# Stepwise replacements in an antibody Fv against a Plasmid pRiA4b Orf3-like domain-containing protein

The target is a bacterial Plasmid pRiA4b Orf3-like domain-containing protein, with this sequence: MIWTLKIECEWGRHLEEECIRMIEIEEESTLYDLHLLIQKLVKFDNDHLFEFFRGRHFKNRKPLFSEDAWDFDYEKAIDNYHQMTLNEIYPLPKGLKLFYHFDFGDDWIFKITKSRKKPKSPDKDVEYPQLIESIGPSPQQYPIWEE

The binder is an antibody Fv, a paired VH and VL, which started as: VH: DVQLQESGPSLVKPSQTLSLTCSVTGDPSIIIGFSWIRKFPGNRLEYMGYVLNDGNTNYNPSLKSRISITRDTSKNQYYLDLNSVTTEDTATYYCANLLAFYWGQGTLVTVSA VL: DIVLTQSPATLSVTPGNSVSLSCRASQSVGNKLHWYQQKSHESPRLLIKYASRLESGIPSRFSGSGSGTDFTLSINSVETEDFGMYFCQQRDNRPTTFGGGTKLEIK

Here is the predicted structure of the unmutated complex.
């Protein structure tokens, strides 16, 4: 019921330091829920378009859905993200990872990996999703020039 | 928590353009795109269309070339223009997020000579 | 356009009783059917997404069922704050369309 995910910023125009977040999340969480969580975890303004894709590397994109009309119909992609759950996405085919791409100009790309940790029952005293480990500062979505 | 607030004239004359503004405050989680919906007298709802943050739009075919939905992301404002109105365009107008899950409070616009 | 037909148009109920509201689509919409409540002088409030998924913060006495063309919103043990209009919406095919509504009123 509760999974551990590793969320790692792999690319971004202004990425300067390692950014890794380990979280506990319900397996029934949607991709749209995950989008909102990532924005919150890295303190971004959620002010640009986003997409999810799969691949061996963030440069080797494969669509999550059929290769057909969804790539040009963003409304339907967002509608699907409100329905697709983590337990429907995982397990991925061998060697593929899930990626989250935010801001198609600055190319913020996060890799999402399901931990090998055994799934656990929800703790009634815990509000999920829960951040359990944090490495590195939040990236600066809009760097400030002071020099 | 997001708040959506419609504003604009409550009375428009036939053949004029109806222009409304949607102002957004609070949580930016709905910034991907915005929709306009209207409710006619008699409780009939009509989805008018949407605009995405990149400027792409989709309009209800029933409104075709009469409708324009635009945005100013620097002001967190979204706009509806409906050209050549008639008394049949009298309705309460709502803005909402892209999928229309969360709605503003609505503004009544009467089209009358 | 996909036509959504809601029935009955008006439903009178004594608080504490249970009711079911129907929405029928002119063609299959899969599970892309959503339910809203609108009280007098308020904006629509989302109750149910994708036929059966209860929106966060909505009381568990509300539930949805159905797929394809036939959908039902159920209210178990109606409370006085539940009176108002109920609309269904489909988002399977453009343009997005709404049902004509069911008015839930006190008997």
């Amino acid at each position: 019921m509760i999974w551990t995910l590793k969320i790692e910023c792999e690319w971004g125009r202004h990425l300067e330091e390692e950014c890794i977040r380990m979280i506990e999340i319900e397996e029934e969480s949607t991709l749209y829920d995950l989008h909102l969580l990532i924005q919150k975890l890295v303190k971004f303004d959620n002010d640009h378009l986003f997409e999810f894709f799969r691949g061996r590397h963030f440069k080797n994109r494969k669509p999550l859905f059929s290769e057909d009309a969804w790539d040009f119909d963003y409304e339907k992609a967002i509608d699907n993200y409100h329905q697709m759950t983590l337990n429907e996405i995982y397990p991925l085919p061998k060697g593929l990872k899930l990626f989250y791409h935010f801001d198609f100009g600055d190319d913020w790309i996060f890799k999402i990996t399901k931990s090998r940790k055994k799934p656990k029952s929800p703790d009634k005293d815990v509000e999920y999703p829960q951040l359990i480990e944090s490495i590195g500062p939040s990236p600066q979505q809009y760097p400030i020039w002071e020099e | 928590d997001v708040q959506l607030q419609e504003s604009g004239p409550s009375l428009v004359k036939p053949s004029q353009t109806l222009s409304l503004t949607c102002s957004v405050t609070g949580d930016p989680s709905i910034i991907i795109g915005f929709s306009w919906i209207r409710k006619f007298p008699g409780n009939r709802l009509e989805y008018m269309g949407y605009v995405l943050n990149d400027g792409n739009t989709n309009y209800n075919p029933s409104l075709k070339s009469r409708i324009s939905i635009t945005r100013d992301t620097s002001k967190n404002q979204y706009y509806l223009d409906l050209n050549s109105v008639t008394t049949e365009d009298t309705a309460t107008y709502y803005c909402a997020n892209l999928l229309a899950f969360y709605w503003g409070q609505g503004t009544l616009v009467t089209v009358s000579a | 356009d996909i036509v959504l037909t809601q029935s009955p148009a008006t439903l009178s109920v004594t608080p504490g009783n249970s009711v079911s509201l129907s929405c029928r689509a002119s063609q299959s919409v899969g599970n892309k059917l959503h339910w809203y409540q609108q009280k007098s002088h308020e904006s629509p409030r989302l109750l149910i997404k994708y036929a059966s998924r209860l929106e966060s913060g909505i009381p568990s006495r509300f539930s949805g069922s159905g797929s394809g063309t036939d959908f039902t919103l159920s209210i178990n043990s109606v409370e006085t704050e539940d009176f108002g209009m109920y609309f269904c919406q489909q988002r399977d095919n453009r343009p997005t369309t709404f049902g004509g509504g069911t008015k839930l009123e006190i008997k």

Residues prefixed H: or L: belong to the binder's heavy or light chain, numbered sequentially along each chain; residues without a prefix belong to the target. Structures and outcomes alike were computed, and no laboratory measurement of binding supports them.

In the starting model, the heavy chain covered a largely nonpolar surface. H:Ile32 and H:Leu52 lay near Tyr32, Phe50 and Tyr74, while H:Leu98, H:Leu99 and H:Phe101 met the helix carrying Ile78 and His82. The light chain faced a more polar, acidic edge: L:Arg91 and L:Arg94 paired with Glu75 and Asp73, L:Lys32 paired with Asp79, and L:Tyr50 and L:Arg53 sat beside His82 and Gln83. Each step below was made on the working design, the best found up to that point.

## 1. Replacement L:R53Y

L:Arg53, in CDR-L2, used its side chain to hydrogen-bond to the backbone of His82 and also rested against Gln83. The replacement put an aromatic residue there.

Predicted affinity was far lower, and the starting design remained the working design. The model gave no reliable placement for the variant, so its new contacts could not be read. The loss of arginine's positive charge beside an acidic surface may have contributed.

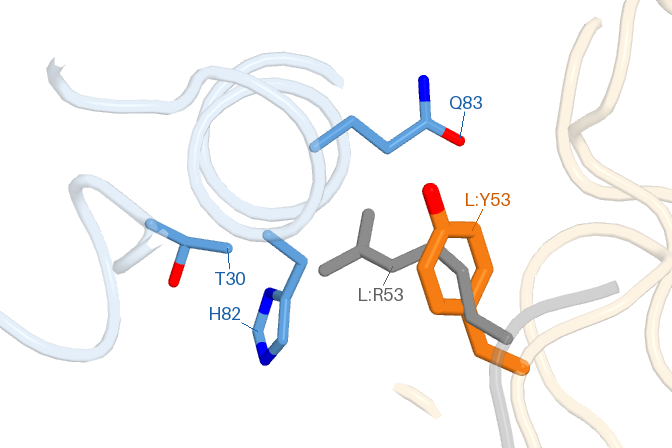
Close-up of L:R53Y, with the old side chain in gray, the new one in orange and target residues Thr30, His82 and Gln83 in blue. Dashes in these pictures mark polar contacts in a single prediction; the text counts only contacts that most of the models share.

## 2. Replacement H:L99T

H:Leu99, in CDR-H3, lay against Ile78, Asp79 and His82, in the middle of the helix-facing contact. Threonine is smaller and more polar.

The result was a large predicted loss, and the working design was unchanged. Again the variant had no dependable modelled placement. A likely reason is that threonine offered less nonpolar surface to Ile78 than leucine did.

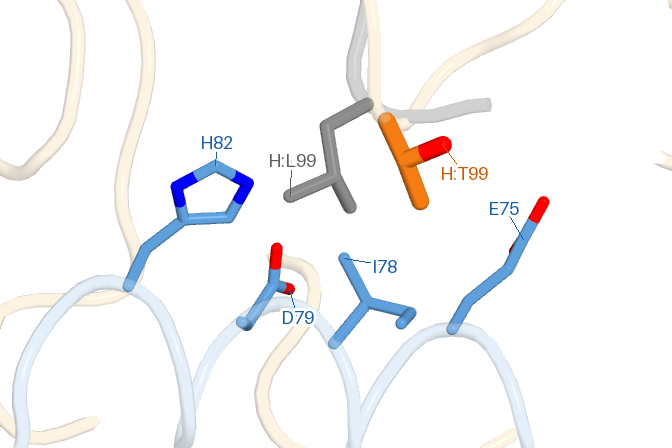
Close-up of H:L99T with target residues Glu75, Ile78, Asp79 and His82.

## 3. Replacement H:N53I

H:Asn53, in CDR-H2, made only marginal contact with Asp47 and Leu49. The replacement exchanged its polar amide for a branched, nonpolar side chain.

Predicted affinity rose by a large margin, and H:N53I was carried forward. H:Ile53 now packed against Asp47 and His48, although H:Ile32 gave up its contact with Tyr32. The fuller nonpolar side chain probably covered this loop better than asparagine had.

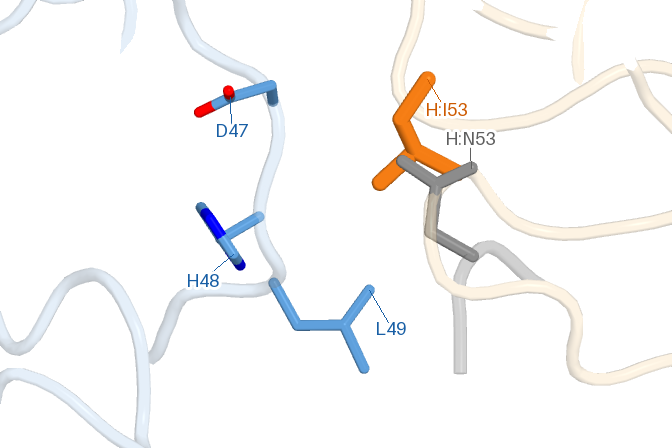
Close-up of H:N53I with target residues Asp47, His48 and Leu49.

## 4. Replacements H:S29K and L:Y50R

Two replacements were made together. H:Ser29, in CDR-H1, made a backbone hydrogen bond to Asn46. L:Tyr50, in CDR-L2, hydrogen-bonded through its side chain to both the side chain and the backbone of Asp79, and touched His82 and Gln83.

Together they brought a predicted gain, and both entered the working design. H:Lys29 kept the backbone bond and added a salt bridge with Asp45. L:Arg50 formed a salt bridge with Asp79, hydrogen-bonded to Asn80 and stayed against Gln83. Nearby, L:Lys32 exchanged its Asp79 salt bridge for one with Glu67. Added positive charge facing acidic residues is a plausible reason, but the step did not show how much each replacement contributed.

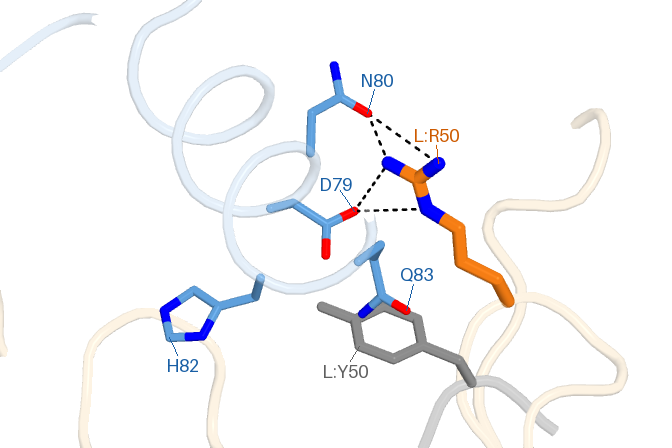
Close-up of L:Y50R with target residues Asp79, Asn80, His82 and Gln83.

## 5. Replacement L:R50K

L:Arg50 held the salt bridge with Asp79, the hydrogen bond to Asn80 and the contact with Gln83. Lysine kept the positive charge but changed the group that carried it.

Predicted affinity was lower, so L:Arg50 stayed. L:Lys50 retained its contacts with Asn80 and Gln83 but not the salt bridge with Asp79. That missing charge pairing is the likeliest explanation.

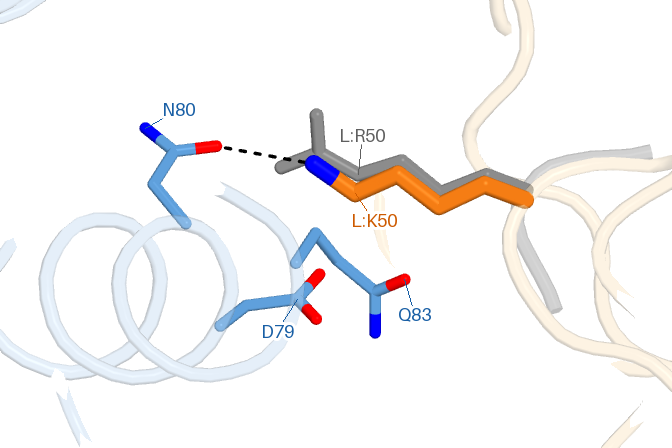
Close-up of L:R50K with target residues Asp79, Asn80 and Gln83.

## 6. Replacements H:I32M and H:Y50F

This step paired a change in CDR-H1 with one in CDR-H2. H:Ile32 sat against Leu49, Phe50 and Ile78. H:Tyr50 sat against Glu75, and phenylalanine removed only its hydroxyl group.

The pair produced a large predicted loss and was not kept. On paper the contacts looked no poorer: H:Met32 touched Tyr32 and Tyr74 as well as the three earlier residues, and H:Phe50 still met Glu75. The contacts therefore do not explain the result, and the two replacements cannot be separated.

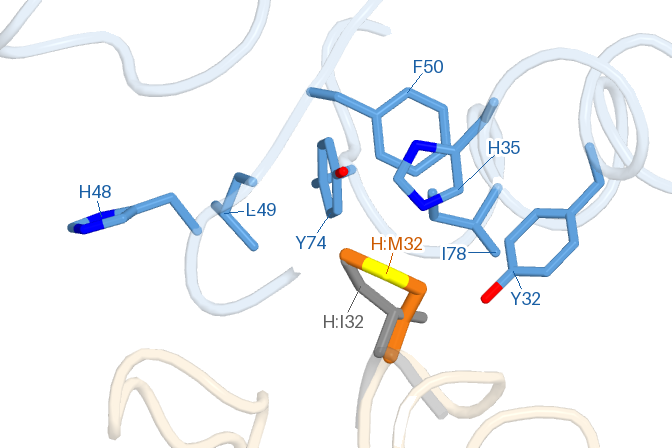
Close-up of H:I32M with target residues Tyr32, His35, His48, Leu49, Phe50, Tyr74 and Ile78.

## 7. Replacement L:R53Y, in the new background

The replacement from step 1 was made again on the updated working design. Here L:Arg53 hydrogen-bonded through its side chain to the backbone of Gln83 and formed a salt bridge with Glu88.

Predicted affinity was again far lower, and L:Arg53 was retained. This time the placement could be read: L:Tyr53 only grazed Gln83, and L:Lys32 also lost its salt bridge with Glu67. An uncharged tyrosine could not replace arginine's pairing with Glu88, which probably accounts for part of the loss.

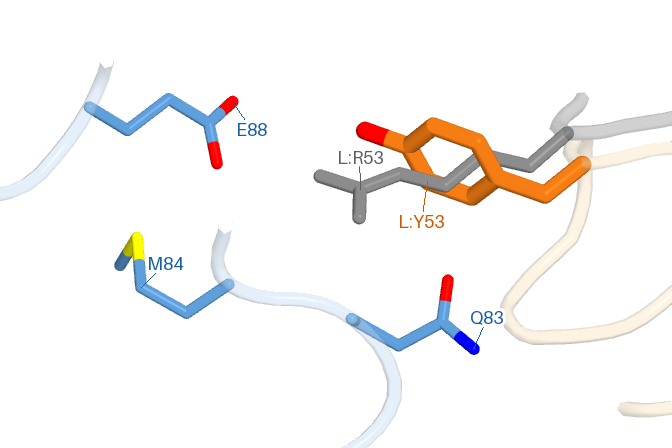
Close-up of L:R53Y in the updated design with target residues Gln83, Met84 and Glu88.

## 8. Replacement H:I53P

H:Ile53, introduced in step 3, packed against Asp47 and His48. Proline is also nonpolar, but it is more compact and rigid.

The outcome was a predicted loss, and isoleucine stayed in the working design. H:Pro53 touched His48 and Leu49 but no longer Asp47, while H:Ile32 regained Tyr32 and lost Leu49 and Ile78. Proline's smaller side chain may have covered the loop less well.

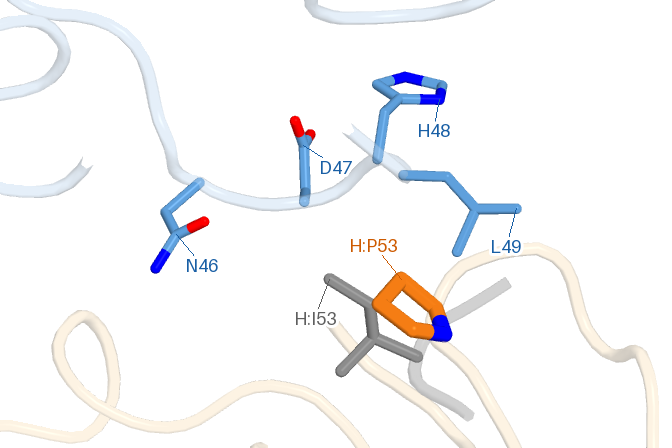
Close-up of H:I53P with target residues Asn46, Asp47, His48 and Leu49.

## 9. Replacement H:D54E

H:Asp54, in CDR-H2, lay against Leu49. Glutamate carried the same negative charge on a longer side chain.

Predicted affinity was essentially unchanged, and H:Asp54 was kept. The longer side chain hydrogen-bonded to His48 and to the backbone of Leu49, and packed on both residues. It also came near Asp103, another negative charge, and L:Lys32 lost its salt bridge with Glu67. These costs may have offset the new contacts.

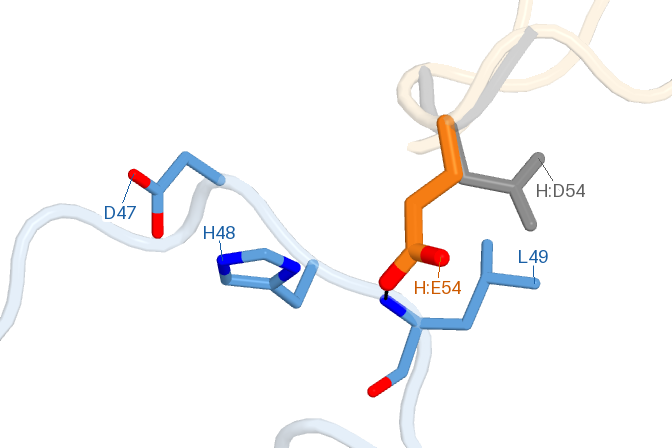
Close-up of H:D54E with target residues Asp47, His48 and Leu49.

## 10. Replacement L:K32N

L:Lys32, in CDR-L1, formed a salt bridge with Glu67. Asparagine is shorter and uncharged.

Predicted affinity fell, and lysine remained. L:Asn32 made only slight contact with Asp79. Elsewhere, L:Arg91 gained a salt bridge with Asp79, but those between H:Lys29 and Asp45 and between L:Arg53 and Glu88 disappeared. Losing a positive charge near acidic residues is a reasonable explanation, though the wider changes make it uncertain.

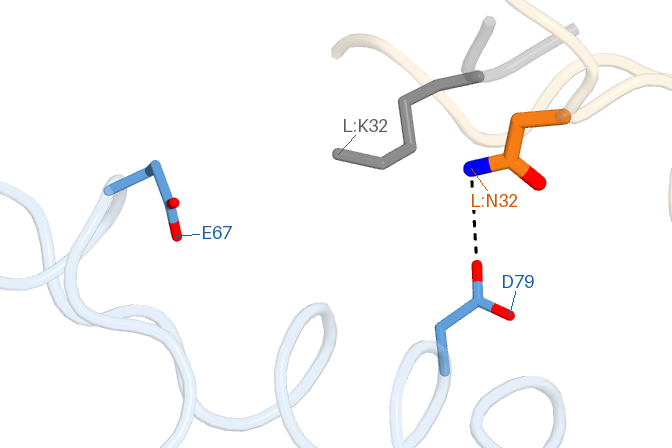
Close-up of L:K32N with target residues Glu67 and Asp79.

## 11. Replacement H:L98Y

H:Leu98, in CDR-H3, packed against Ile78. Tyrosine brought a larger, aromatic side chain with a polar hydroxyl group.

There was a large predicted loss, and the working design kept H:Leu98. No trustworthy placement emerged, so the new contacts remain unknown. The bulkier side chain may not have fitted where leucine did.

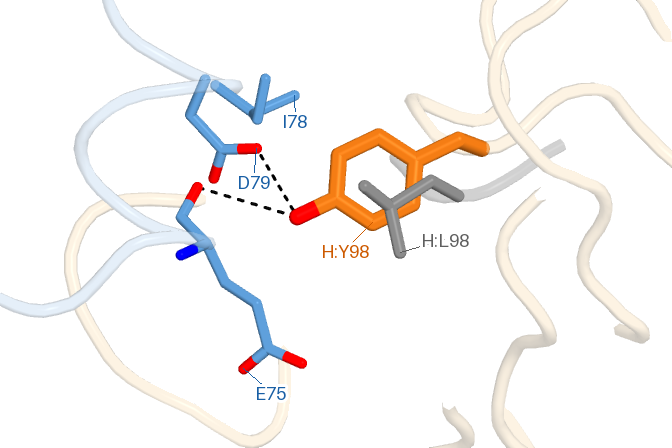
Close-up of H:L98Y with target residues Glu75, Ile78 and Asp79.

## 12. Replacements L:R50Y and L:R53T

Both changes fell in CDR-L2. L:Arg50 held Asp79, Asn80 and Gln83; L:Arg53 held the backbone of Gln83 and the side chain of Glu88. Together, the replacements removed two positive charges.

Predicted affinity dropped sharply, and neither change was adopted. The model did not settle on a reliable placement. Loss of positive charge at this acidic edge is the simplest inference, but the step could not divide the effect between the two positions.

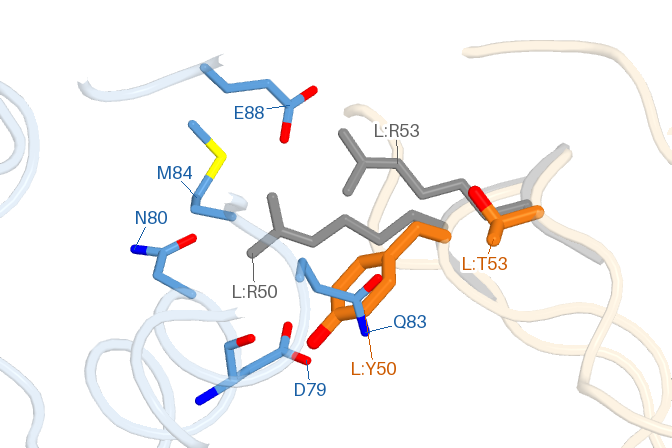
Close-up of L:R50Y and L:R53T, laid onto the earlier design's pose, with target residues Asp79, Asn80, Gln83, Met84 and Glu88.

## 13. Replacement H:I31F

H:Ile31, in CDR-H1, made only slight contact with Tyr32 in the working design. Phenylalanine replaced a branched side chain with an aromatic ring.

The model gave a predicted gain, and H:I31F joined the working design. Yet H:Phe31 also did little more than brush Tyr32. The listed contacts leave the improvement unexplained.

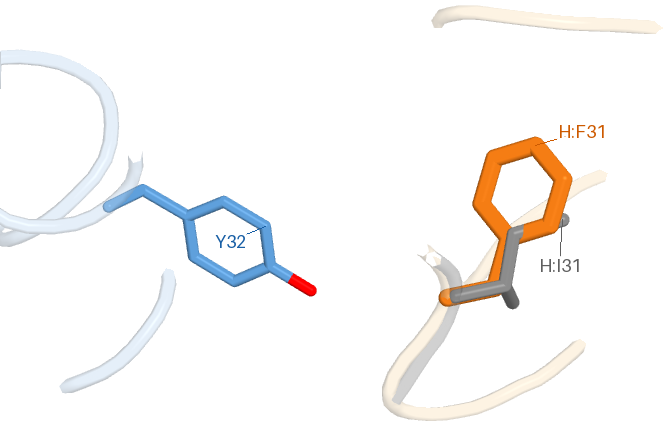
Close-up of H:I31F with target residue Tyr32.

## 14. Replacement H:I53N

H:Ile53 still packed against Asp47 and His48. This replacement restored the starting asparagine at that position while leaving the other accepted changes in place.

It led to a predicted loss, and H:Ile53 stayed. H:Asn53 hydrogen-bonded through its side chain to the backbone of Asn46 and touched Asp47, but its contact with His48 was gone. The polar bond apparently did not make up for the lost nonpolar packing.

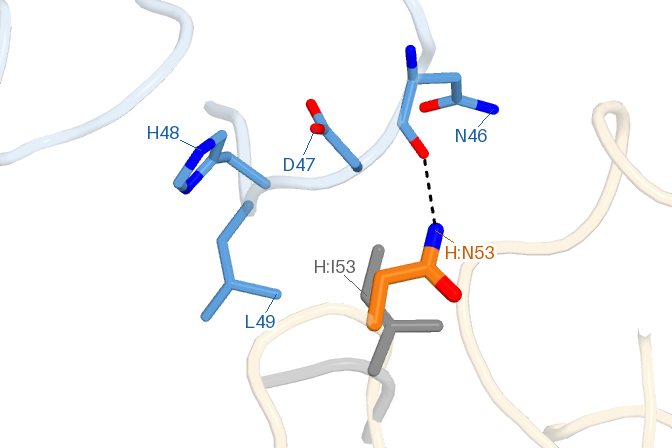
Close-up of H:I53N with target residues Asn46, Asp47, His48 and Leu49.

## The final design

The best design overall was the one reached in step 13, carrying H:S29K, H:I31F, H:N53I and L:Y50R. Its predicted affinity was far higher than that of the start. Its sequence is: VH: DVQLQESGPSLVKPSQTLSLTCSVTGDPKIFIGFSWIRKFPGNRLEYMGYVLIDGNTNYNPSLKSRISITRDTSKNQYYLDLNSVTTEDTATYYCANLLAFYWGQGTLVTVSA VL: DIVLTQSPATLSVTPGNSVSLSCRASQSVGNKLHWYQQKSHESPRLLIKRASRLESGIPSRFSGSGSGTDFTLSINSVETEDFGMYFCQQRDNRPTTFGGGTKLEIK

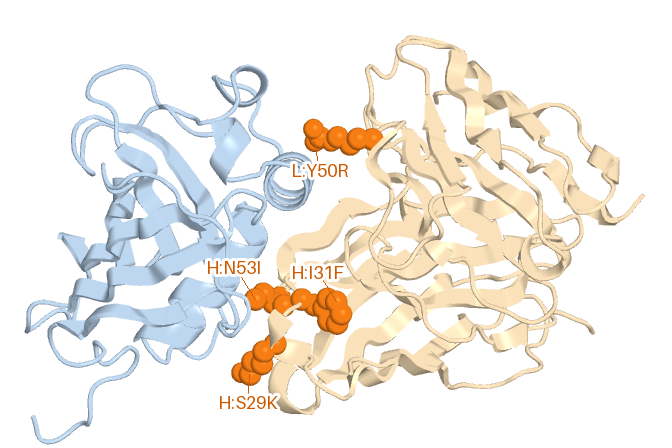
The whole final complex, with the target in pale blue, the binder in pale orange and the side chains that differ from the start as orange spheres.

## What this target wants from a binder

The predictions favored a nonpolar heavy-chain center. H:Leu98 and H:Leu99 met the helix around Ile78, and the one replacement tried at each position brought a large predicted loss. Leucine was therefore the safer choice at both. H:Ile32 also belonged to this center, but its only replacement was tested together with H:Y50F, so its own preference remains unsettled.

At H:53, beside the Asp47–His48 loop, isoleucine was favored over both asparagine and proline. Nonpolar character alone was not enough; the side chain also seemed to need enough bulk to cover both residues. Phenylalanine was favored at H:31 for reasons the contacts did not reveal, and aspartate and glutamate were nearly equivalent at H:54.

The light chain's acidic edge favored positive charge. Arginine outperformed lysine at L:50, where it paired with Asp79. At L:53, arginine was strongly preferred to tyrosine in both backgrounds, even though its salt bridge with Glu88 was not retained in the final model. Lysine was favored over asparagine at L:32. L:Arg91 and L:Arg94 paired with Glu75 and Asp73 but were never varied. The benefit of H:Lys29 remains uncertain because it arrived with L:Arg50.

The predictions therefore advise against polar or oversized replacements at the Ile78 contact, and against removing positive charge from the edge formed by Asp79, Gln83 and Glu88.